A tyrosine on one of the target's helices sits in the midst of this site, with small glycine, alanine and valine residues around it. The target is a Rap1a immunity protein domain-containing protein from Pseudomonas, and the binder is a helical, 65-residue minibinder. Every structure and every effect on binding here is computed, not measured.

Target sequence: MNAWIGAVALAGTLASGSATAAPVATGNELLQWCKKVLSDNEAESTSYTAGYCTAVVVTVGDLVKSINHDLGPKLQICVPSGVSNGQMVRVLVKYLEANPEKLHINATALTIFATQQAFPCKG

Starting binder: SEEYREGEIGALENFKELVLEEMPGEDGEEIAALIDEVIELAKQNYDSRELLRRAFRAIVRKLKS

Folding the sequences together gives this model.
């Protein structure tokens, strides 16, 4: 609590060139962005939303490959080698549409949850 | 394109925020600094994937300690 009081008092003086309270993207933004990527091919290949949506699934995929053996068995994720980034985006959108009660959660966290639900390890 | 790269950076910033939320204190700040280096490489259009994997491995080591 006390650290937040200090931050609030200084917010008015840090308007430029410093850390701002940039909005943290949640499942709400992620769902909108990734649905747009799946629905339109010409404009989205170079857009902000295409970069964001692709990078979040790539980042989580690389995370899984790097740390999976160090996770507890209930958290382990086994993505088959044939799963493309596009398939991962479809998996993510399906998860977000099925779980509207979770859309307030951090976008990267939801991508991890979606991947885990879709591709749990069998053994 | 520049917009696409900004989107990629936005996703990395989201990952950094998750780390700071889940790992407060010096450990999270150390991981966030690695992610900031990844972001800087991405802004310059350099390959940042190996450094990102290093950040992931550092996360695991800190969770085990």
């Amino acid at each position: 609590m006390n650290a937040w009081i200090g931050a609030v008092a200084l917010a008015g003086t840090l308007a430029s060139g410093s850390a701002t309270a940039a909005p943290v993207a949640t499942g709400n933004e992620l769902l909108q962005w990734c649905k747009k990527v799946l629905s339109d091919n010409e404009a989205e290949s170079t857009s902000y939303t295409a970069g964001y949506c692709t990078a979040v699934v790539v980042t989580v995929g690389d995370l899984v490959k790097s740390i999976n053996h160090d996770l507890g068995p209930k958290l382990q994720i086994c993505v088959p080698s044939g799963v493309s980034n596009g398939q991962m985006v479809r998996v993510l959108v399906k998860y977000l549409e099925a779980n509207p009660e979770k859309l307030h959660i951090n976008a990267t966290a939801l991508t991890i949850f979606a991947t885990q639900q879709a591709f749990p390890c069998k053994g | 394109s520049e917009e696409y790269r900004e989107g990629e950076i936005g996703a990395l910033e989201n990952f950094k925020e998750l780390v700071l939320e889940e790992m407060p204190g010096e450990d999270g700040e150390e991981i966030a600094a690695l992610i900031d280096e990844v972001i800087e490489l991405a802004k310059q259009n350099y390959d940042s994937r190996e450094l990102l994997r290093r950040a992931f491995r550092a996360i695991v080591r800190k969770l085990k300690s």

The binder's first helix runs past that tyrosine, target Tyr52, while its third helix lies along target Thr59 to Asp70. Each round makes one mutation in the reference, meaning the best design so far.

Round 1 changes binder Tyr4 to Leu. The tyrosine, early in the first helix, rests against target Thr46, Ala50 and Gly51, and its backbone hydrogen bonds to that of Thr46. After this mutation, the binder is predicted to hold on far more loosely than the reference does. The variant cannot be placed reliably, so its contacts are unknown. Plausibly a broad ring covers this patch of small residues better than a branched leucine can.

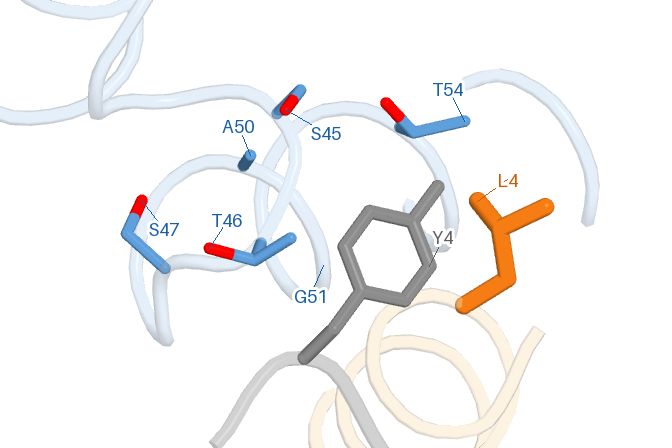
Binder Tyr4 to Leu, overlaid on the earlier pose, with the old side chain gray, the new one orange and target residues including Thr46, Ala50 and Gly51 blue. Here and below, any dashes link polar atoms that lie close in one sampled model; the text counts only contacts that most of the models share.

Round 2 takes binder Lys64, which forms a salt bridge from the third helix to target Asp70, to Arg. The prediction is roughly affinity-neutral, and lysine stays. Arginine makes the same salt bridge, suggesting that either positive side chain will serve.

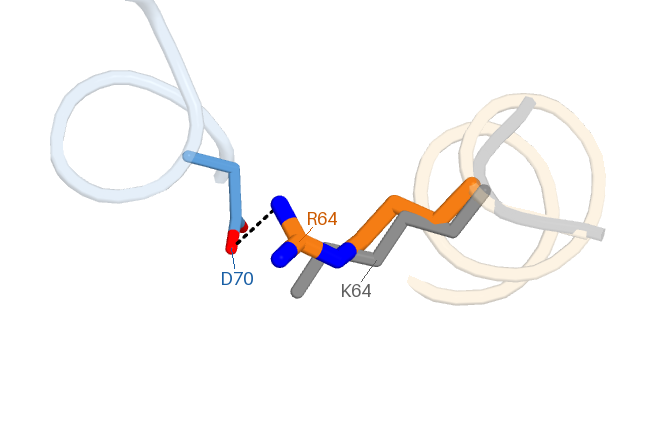
Binder Lys64 to Arg beside target Asp70.

Round 3 changes binder Leu52, a third-helix residue that only grazes target Thr59, to Val. Predicted binding is down against the reference. Valine has no lasting target contact, but so small a loss hardly explains the result. Its lower helix propensity, or poorer packing within the binder, may contribute.

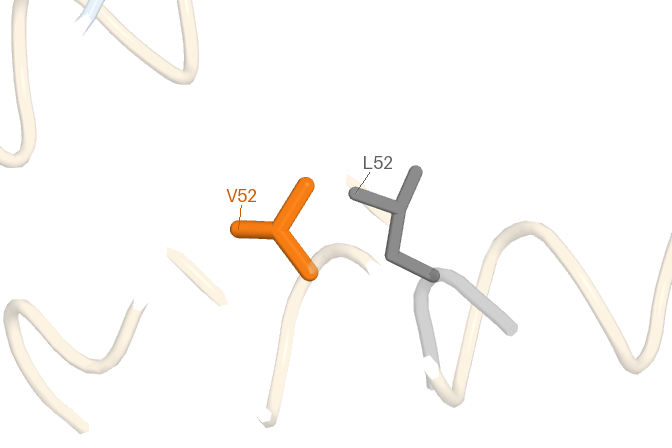
Binder Leu52 to Val, with no target residue near enough to draw.

Round 4 changes binder Met23 to Phe, in the loop after the first helix, where methionine makes no consistent contact with the target. When this mutation is introduced, modelled binding improves, and Phe23 becomes part of the reference. Phenylalanine makes no consistent contact either, so the contacts do not explain the gain. One possibility is that the ring steadies the binder's own fold.

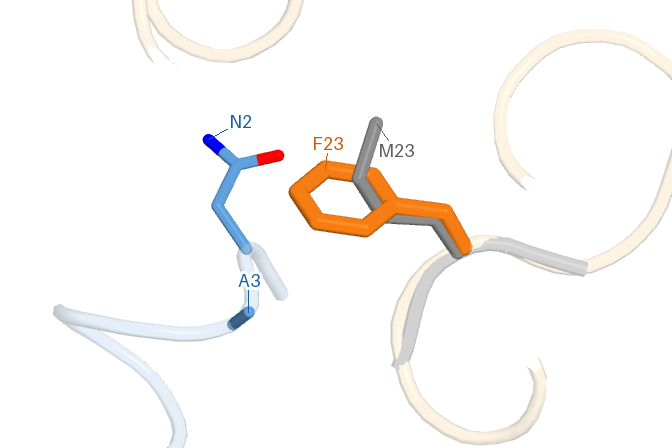
Binder Met23 to Phe, with target Asn2 and Ala3.

Round 5 changes binder Glu8, which lies in the first helix against target Gly51 and Ala55, to Ala. This is likely a setback for binding. Alanine only brushes target Gly51, Tyr52 and Ala55. Binder Ser1 gains packing against target Thr46, but binder Asn14 loses its hydrogen bond to target Tyr52. Glutamate's neighbors here are uncharged, so its value may lie in methylene groups that fill space alanine leaves empty.

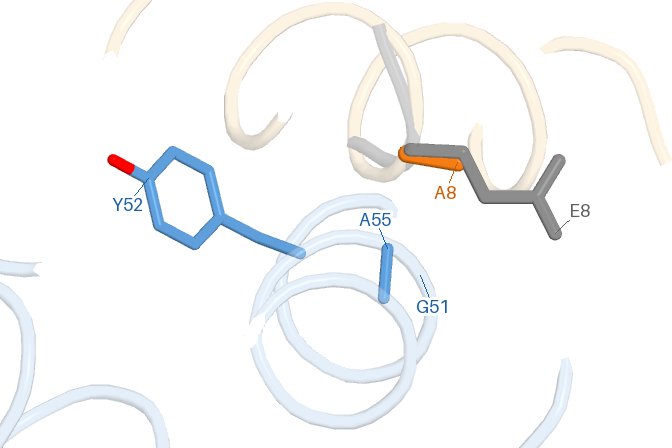
Binder Glu8 to Ala, with target Gly51, Tyr52 and Ala55.

Round 6 tries binder Tyr4 to Leu with Phe23 now present. The tyrosine still covers target Thr46, Ala50 and Gly51. With this mutation, affinity is expected to decrease sharply. No dependable bound arrangement emerges, so whatever Phe23 contributes apparently cannot make up for the missing ring.

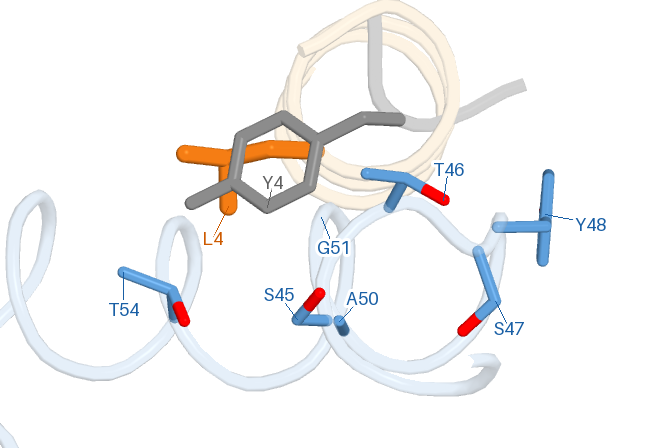
Binder Tyr4 to Leu, overlaid on the earlier pose near target Thr46, Tyr48, Ala50 and Gly51.

Round 7 changes binder Tyr4 to Gln, putting a flexible amide over the same patch of target Thr46, Ala50 and Gly51. Afterward, the binder's predicted grip is far looser than the reference's, and its position on the target is uncertain. Since a polar replacement fares as poorly as a greasy one, the ring's size and flatness are probably what count.

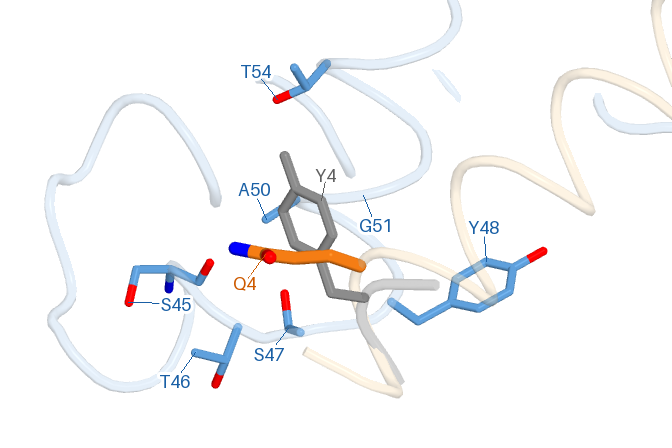
Binder Tyr4 to Gln, overlaid on the earlier pose near target Thr46, Ala50 and Gly51.

Round 8 changes binder Glu8 to Phe, at its contact with target Gly51 and Ala55. The computed verdict is strongly affinity-reducing. There is no trustworthy complex to read contacts from. Glycine and alanine let a neighboring helix approach closely, and a rigid ring may not fit into that gap.

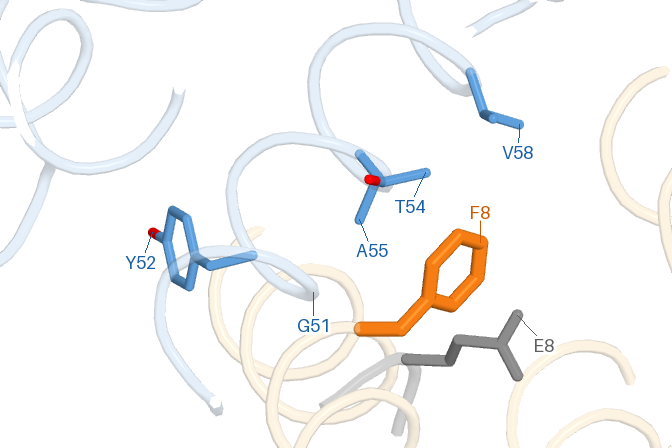
Binder Glu8 to Phe, with target Gly51, Tyr52, Thr54 and Ala55.

Round 9 changes binder Asn14 to Gln. From the first helix, this asparagine hydrogen bonds to the backbone of target Ala25 and Thr108, and also to target Tyr52, Asn106 and Thr108. Modelled binding is far down against the reference, and the variant finds no convincing placement. Glutamine keeps the amide but adds a methylene. Hydrogen bonds depend on distance and angle, so that extra reach likely puts the whole network out of register.

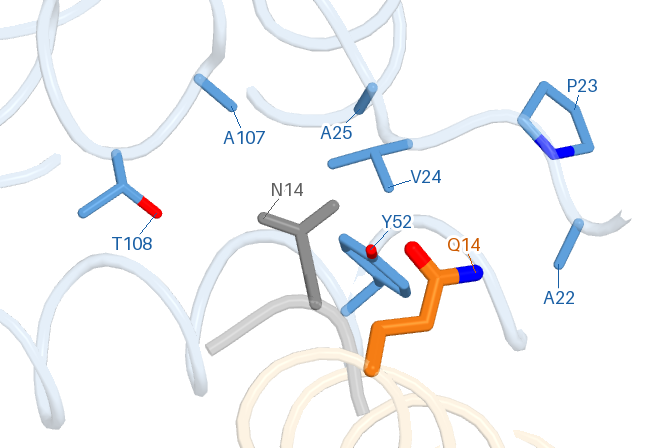
Binder Asn14 to Gln, with target Val24, Ala25, Tyr52 and Thr108.

Round 10 takes binder Leu18, nestled against target Asn106, Thr108 and Ala109 a turn further along the first helix, to Met. When methionine goes in, predicted binding holds steady, and the reference keeps leucine. Methionine preserves those contacts and also reaches target Ile112. Either nonpolar chain seems to fill the space adequately, and an added contact need not bring a gain.

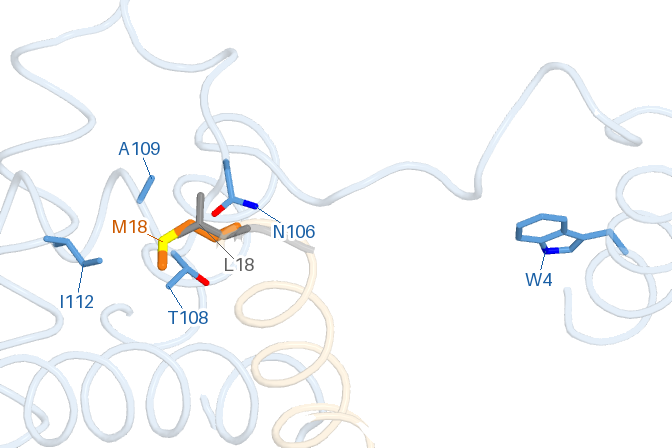
Binder Leu18 to Met, with target Asn106, Thr108, Ala109 and Ile112.

Round 11 changes binder Glu8, the partner of target Gly51 and Ala55, to Leu. The prediction makes this a major setback. Leucine keeps the Ala55 contact but loses Gly51, and the hydrogen bond from binder Asn14 to target Tyr52 disappears. Hydrophobicity alone is apparently not enough, and a branched chain may sit less well here than glutamate's slender stem.

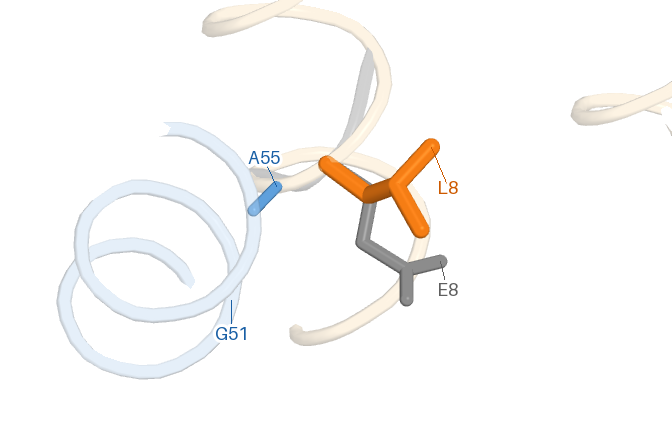
Binder Glu8 to Leu, with target Gly51 and Ala55.

Round 12 changes binder Leu18 to Pro, where leucine meets target Asn106, Thr108 and Ala109. With proline there, affinity is expected to fall steeply. The binding mode is left unresolved. Proline lacks the backbone NH that a helix needs, so it probably distorts the stretch carrying binder Asn14 as well as giving up leucine's packing.

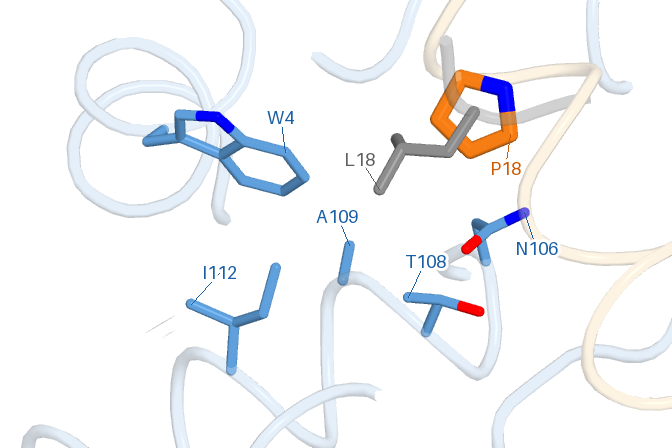
Binder Leu18 to Pro, overlaid on the earlier pose near target Asn106, Thr108 and Ala109.

Round 13 changes binder Asn14, with its hydrogen bonds to target Ala25, Tyr52, Asn106 and Thr108, to Ile. After the swap, the binder is predicted to hold the target far more loosely than the reference does, with no reliable docked position. Isoleucine's side chain cannot hydrogen bond and would likely leave those polar groups unsatisfied. Taken with glutamine, this suggests that the site needs both asparagine's chemistry and its length.

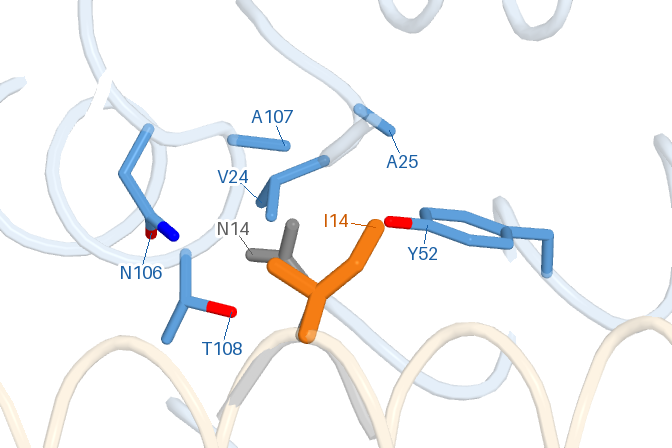
Binder Asn14 to Ile, overlaid on the earlier pose near target Ala25, Tyr52, Asn106 and Thr108.

Round 14 changes binder Val60, which leans from the third helix onto target Ile67 and Asp70, to Ala. The mutation is computed to be affinity-enhancing, so Ala60 joins Phe23 in the reference. Alanine still touches Ile67 but no longer Asp70. The smaller side chain may relieve crowding beside the charged aspartate, and alanine also generally suits a helix better than valine.

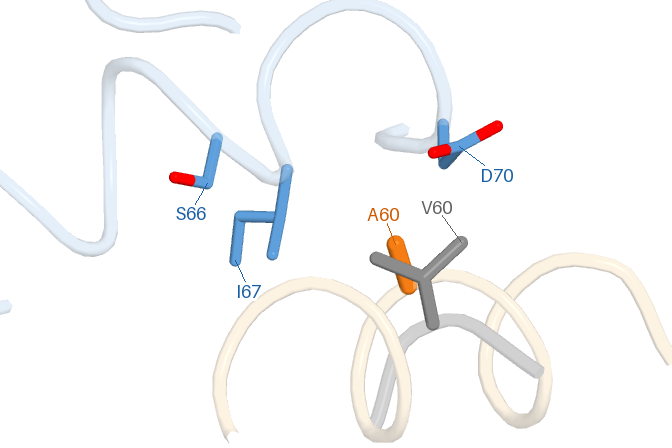
Binder Val60 to Ala, with target Ser66, Ile67 and Asp70.

Round 15 changes binder Glu21 to Lys, late in the first helix, where glutamate just skims target Leu14. Predicted binding is about flat against the reference, so glutamate stays. Lysine has no persistent target contact, while the backbone of binder Asn14 picks up a hydrogen bond to target Asn106. Tolerance of a charge reversal suggests that this position is peripheral.

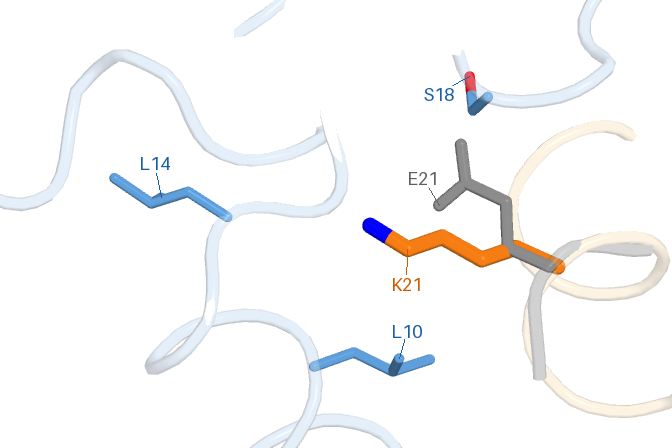
Binder Glu21 to Lys, with target Leu10, Leu14 and Ser18.

Round 16 puts binder Tyr4 to Leu into the reference carrying Phe23 and Ala60, where the tyrosine still lies on target Thr46, Ala50 and Gly51. When it is introduced, modelled binding declines drastically, and no credible complex forms. The dependence on tyrosine seems to persist despite the changes elsewhere.

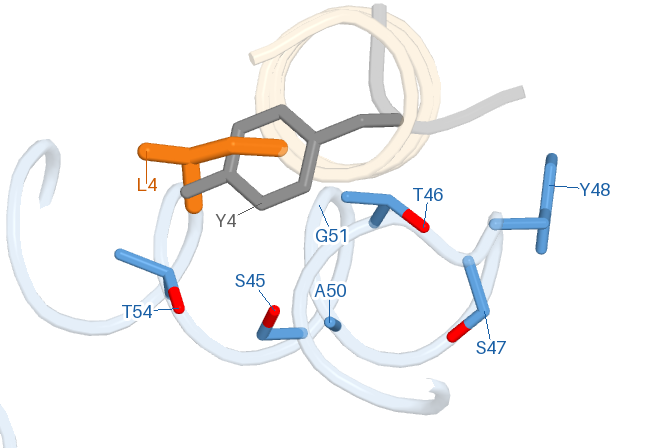
Binder Tyr4 to Leu, overlaid on the earlier pose near target Thr46, Ser47, Ala50 and Gly51.

Round 17 changes binder Leu52, which has no stable target contact in this reference, to Met. For predicted binding this is likely a wash, and leucine is retained. Methionine lightly touches target Thr59, and binder Phe15 gains contact with target Leu63. Unlike valine, methionine keeps leucine's approximate bulk and helix preference, which may be why it is tolerated.

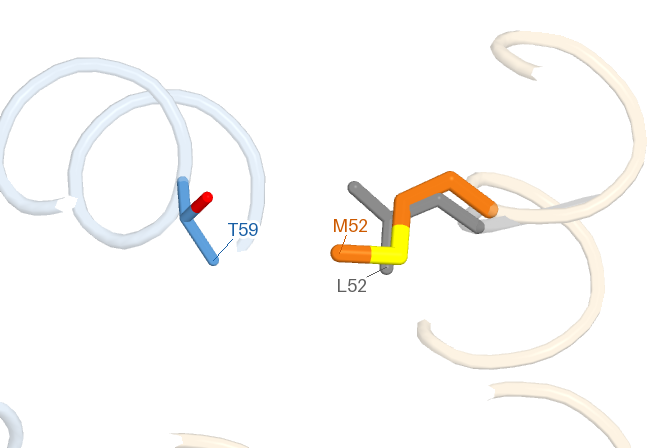
Binder Leu52 to Met, with target Thr59.

Round 18 tries binder Glu8 to Ala with Ala60 present, the glutamate still resting on target Gly51 and Ala55. In this setting, affinity is predicted to decrease greatly. Alanine makes only glancing contact with target Ala55 and Thr59, although the backbone of binder Asn14 gains a hydrogen bond to target Asn106. The bond to target Tyr52 is not lost this time, so poor fit at binder position 8 itself is the likelier common thread among its variants.

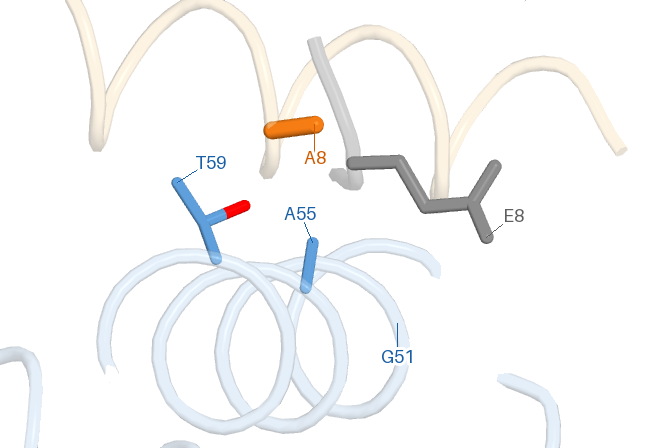
Binder Glu8 to Ala, with target Gly51, Ala55 and Thr59.

The best design overall combines Met23 to Phe with Val60 to Ala. It is predicted to bind far better than the starting design, and its interface is modelled with confidence.

Final binder: SEEYREGEIGALENFKELVLEEFPGEDGEEIAALIDEVIELAKQNYDSRELLRRAFRAIARKLKS

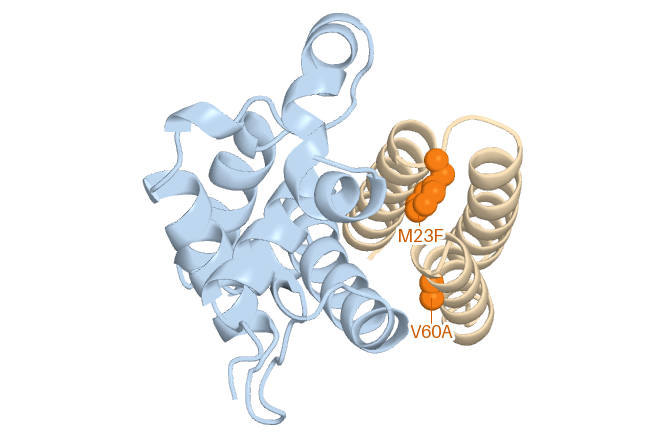
The whole final complex, with the target pale blue, the binder pale orange and binder Phe23 and Ala60 as orange spheres.

What the predictions favor against this target is a closely fitted first helix. That means tyrosine's broad ring at binder position 4 over target Thr46, Ala50 and Gly51, glutamate at 8 against target Gly51 and Ala55, and asparagine at 14 among the polar groups of target Ala25, Tyr52, Asn106 and Thr108. Binder position 18 takes leucine or methionine against target Asn106, Thr108 and Ala109.

On the binder's third helix, they favor a small alanine at 60 beside target Ile67, and accept lysine or arginine at 64 opposite target Asp70. Binder Phe23 and a leucine or methionine at 52 are also preferred, perhaps through the fold. Binder Ala11, Phe15 and Phe56 line the interface too, but remain untested. The things to avoid are leucine or glutamine at 4, alanine or bulky hydrophobics at 8, a longer or nonpolar side chain at 14, proline at 18 and valine at 52.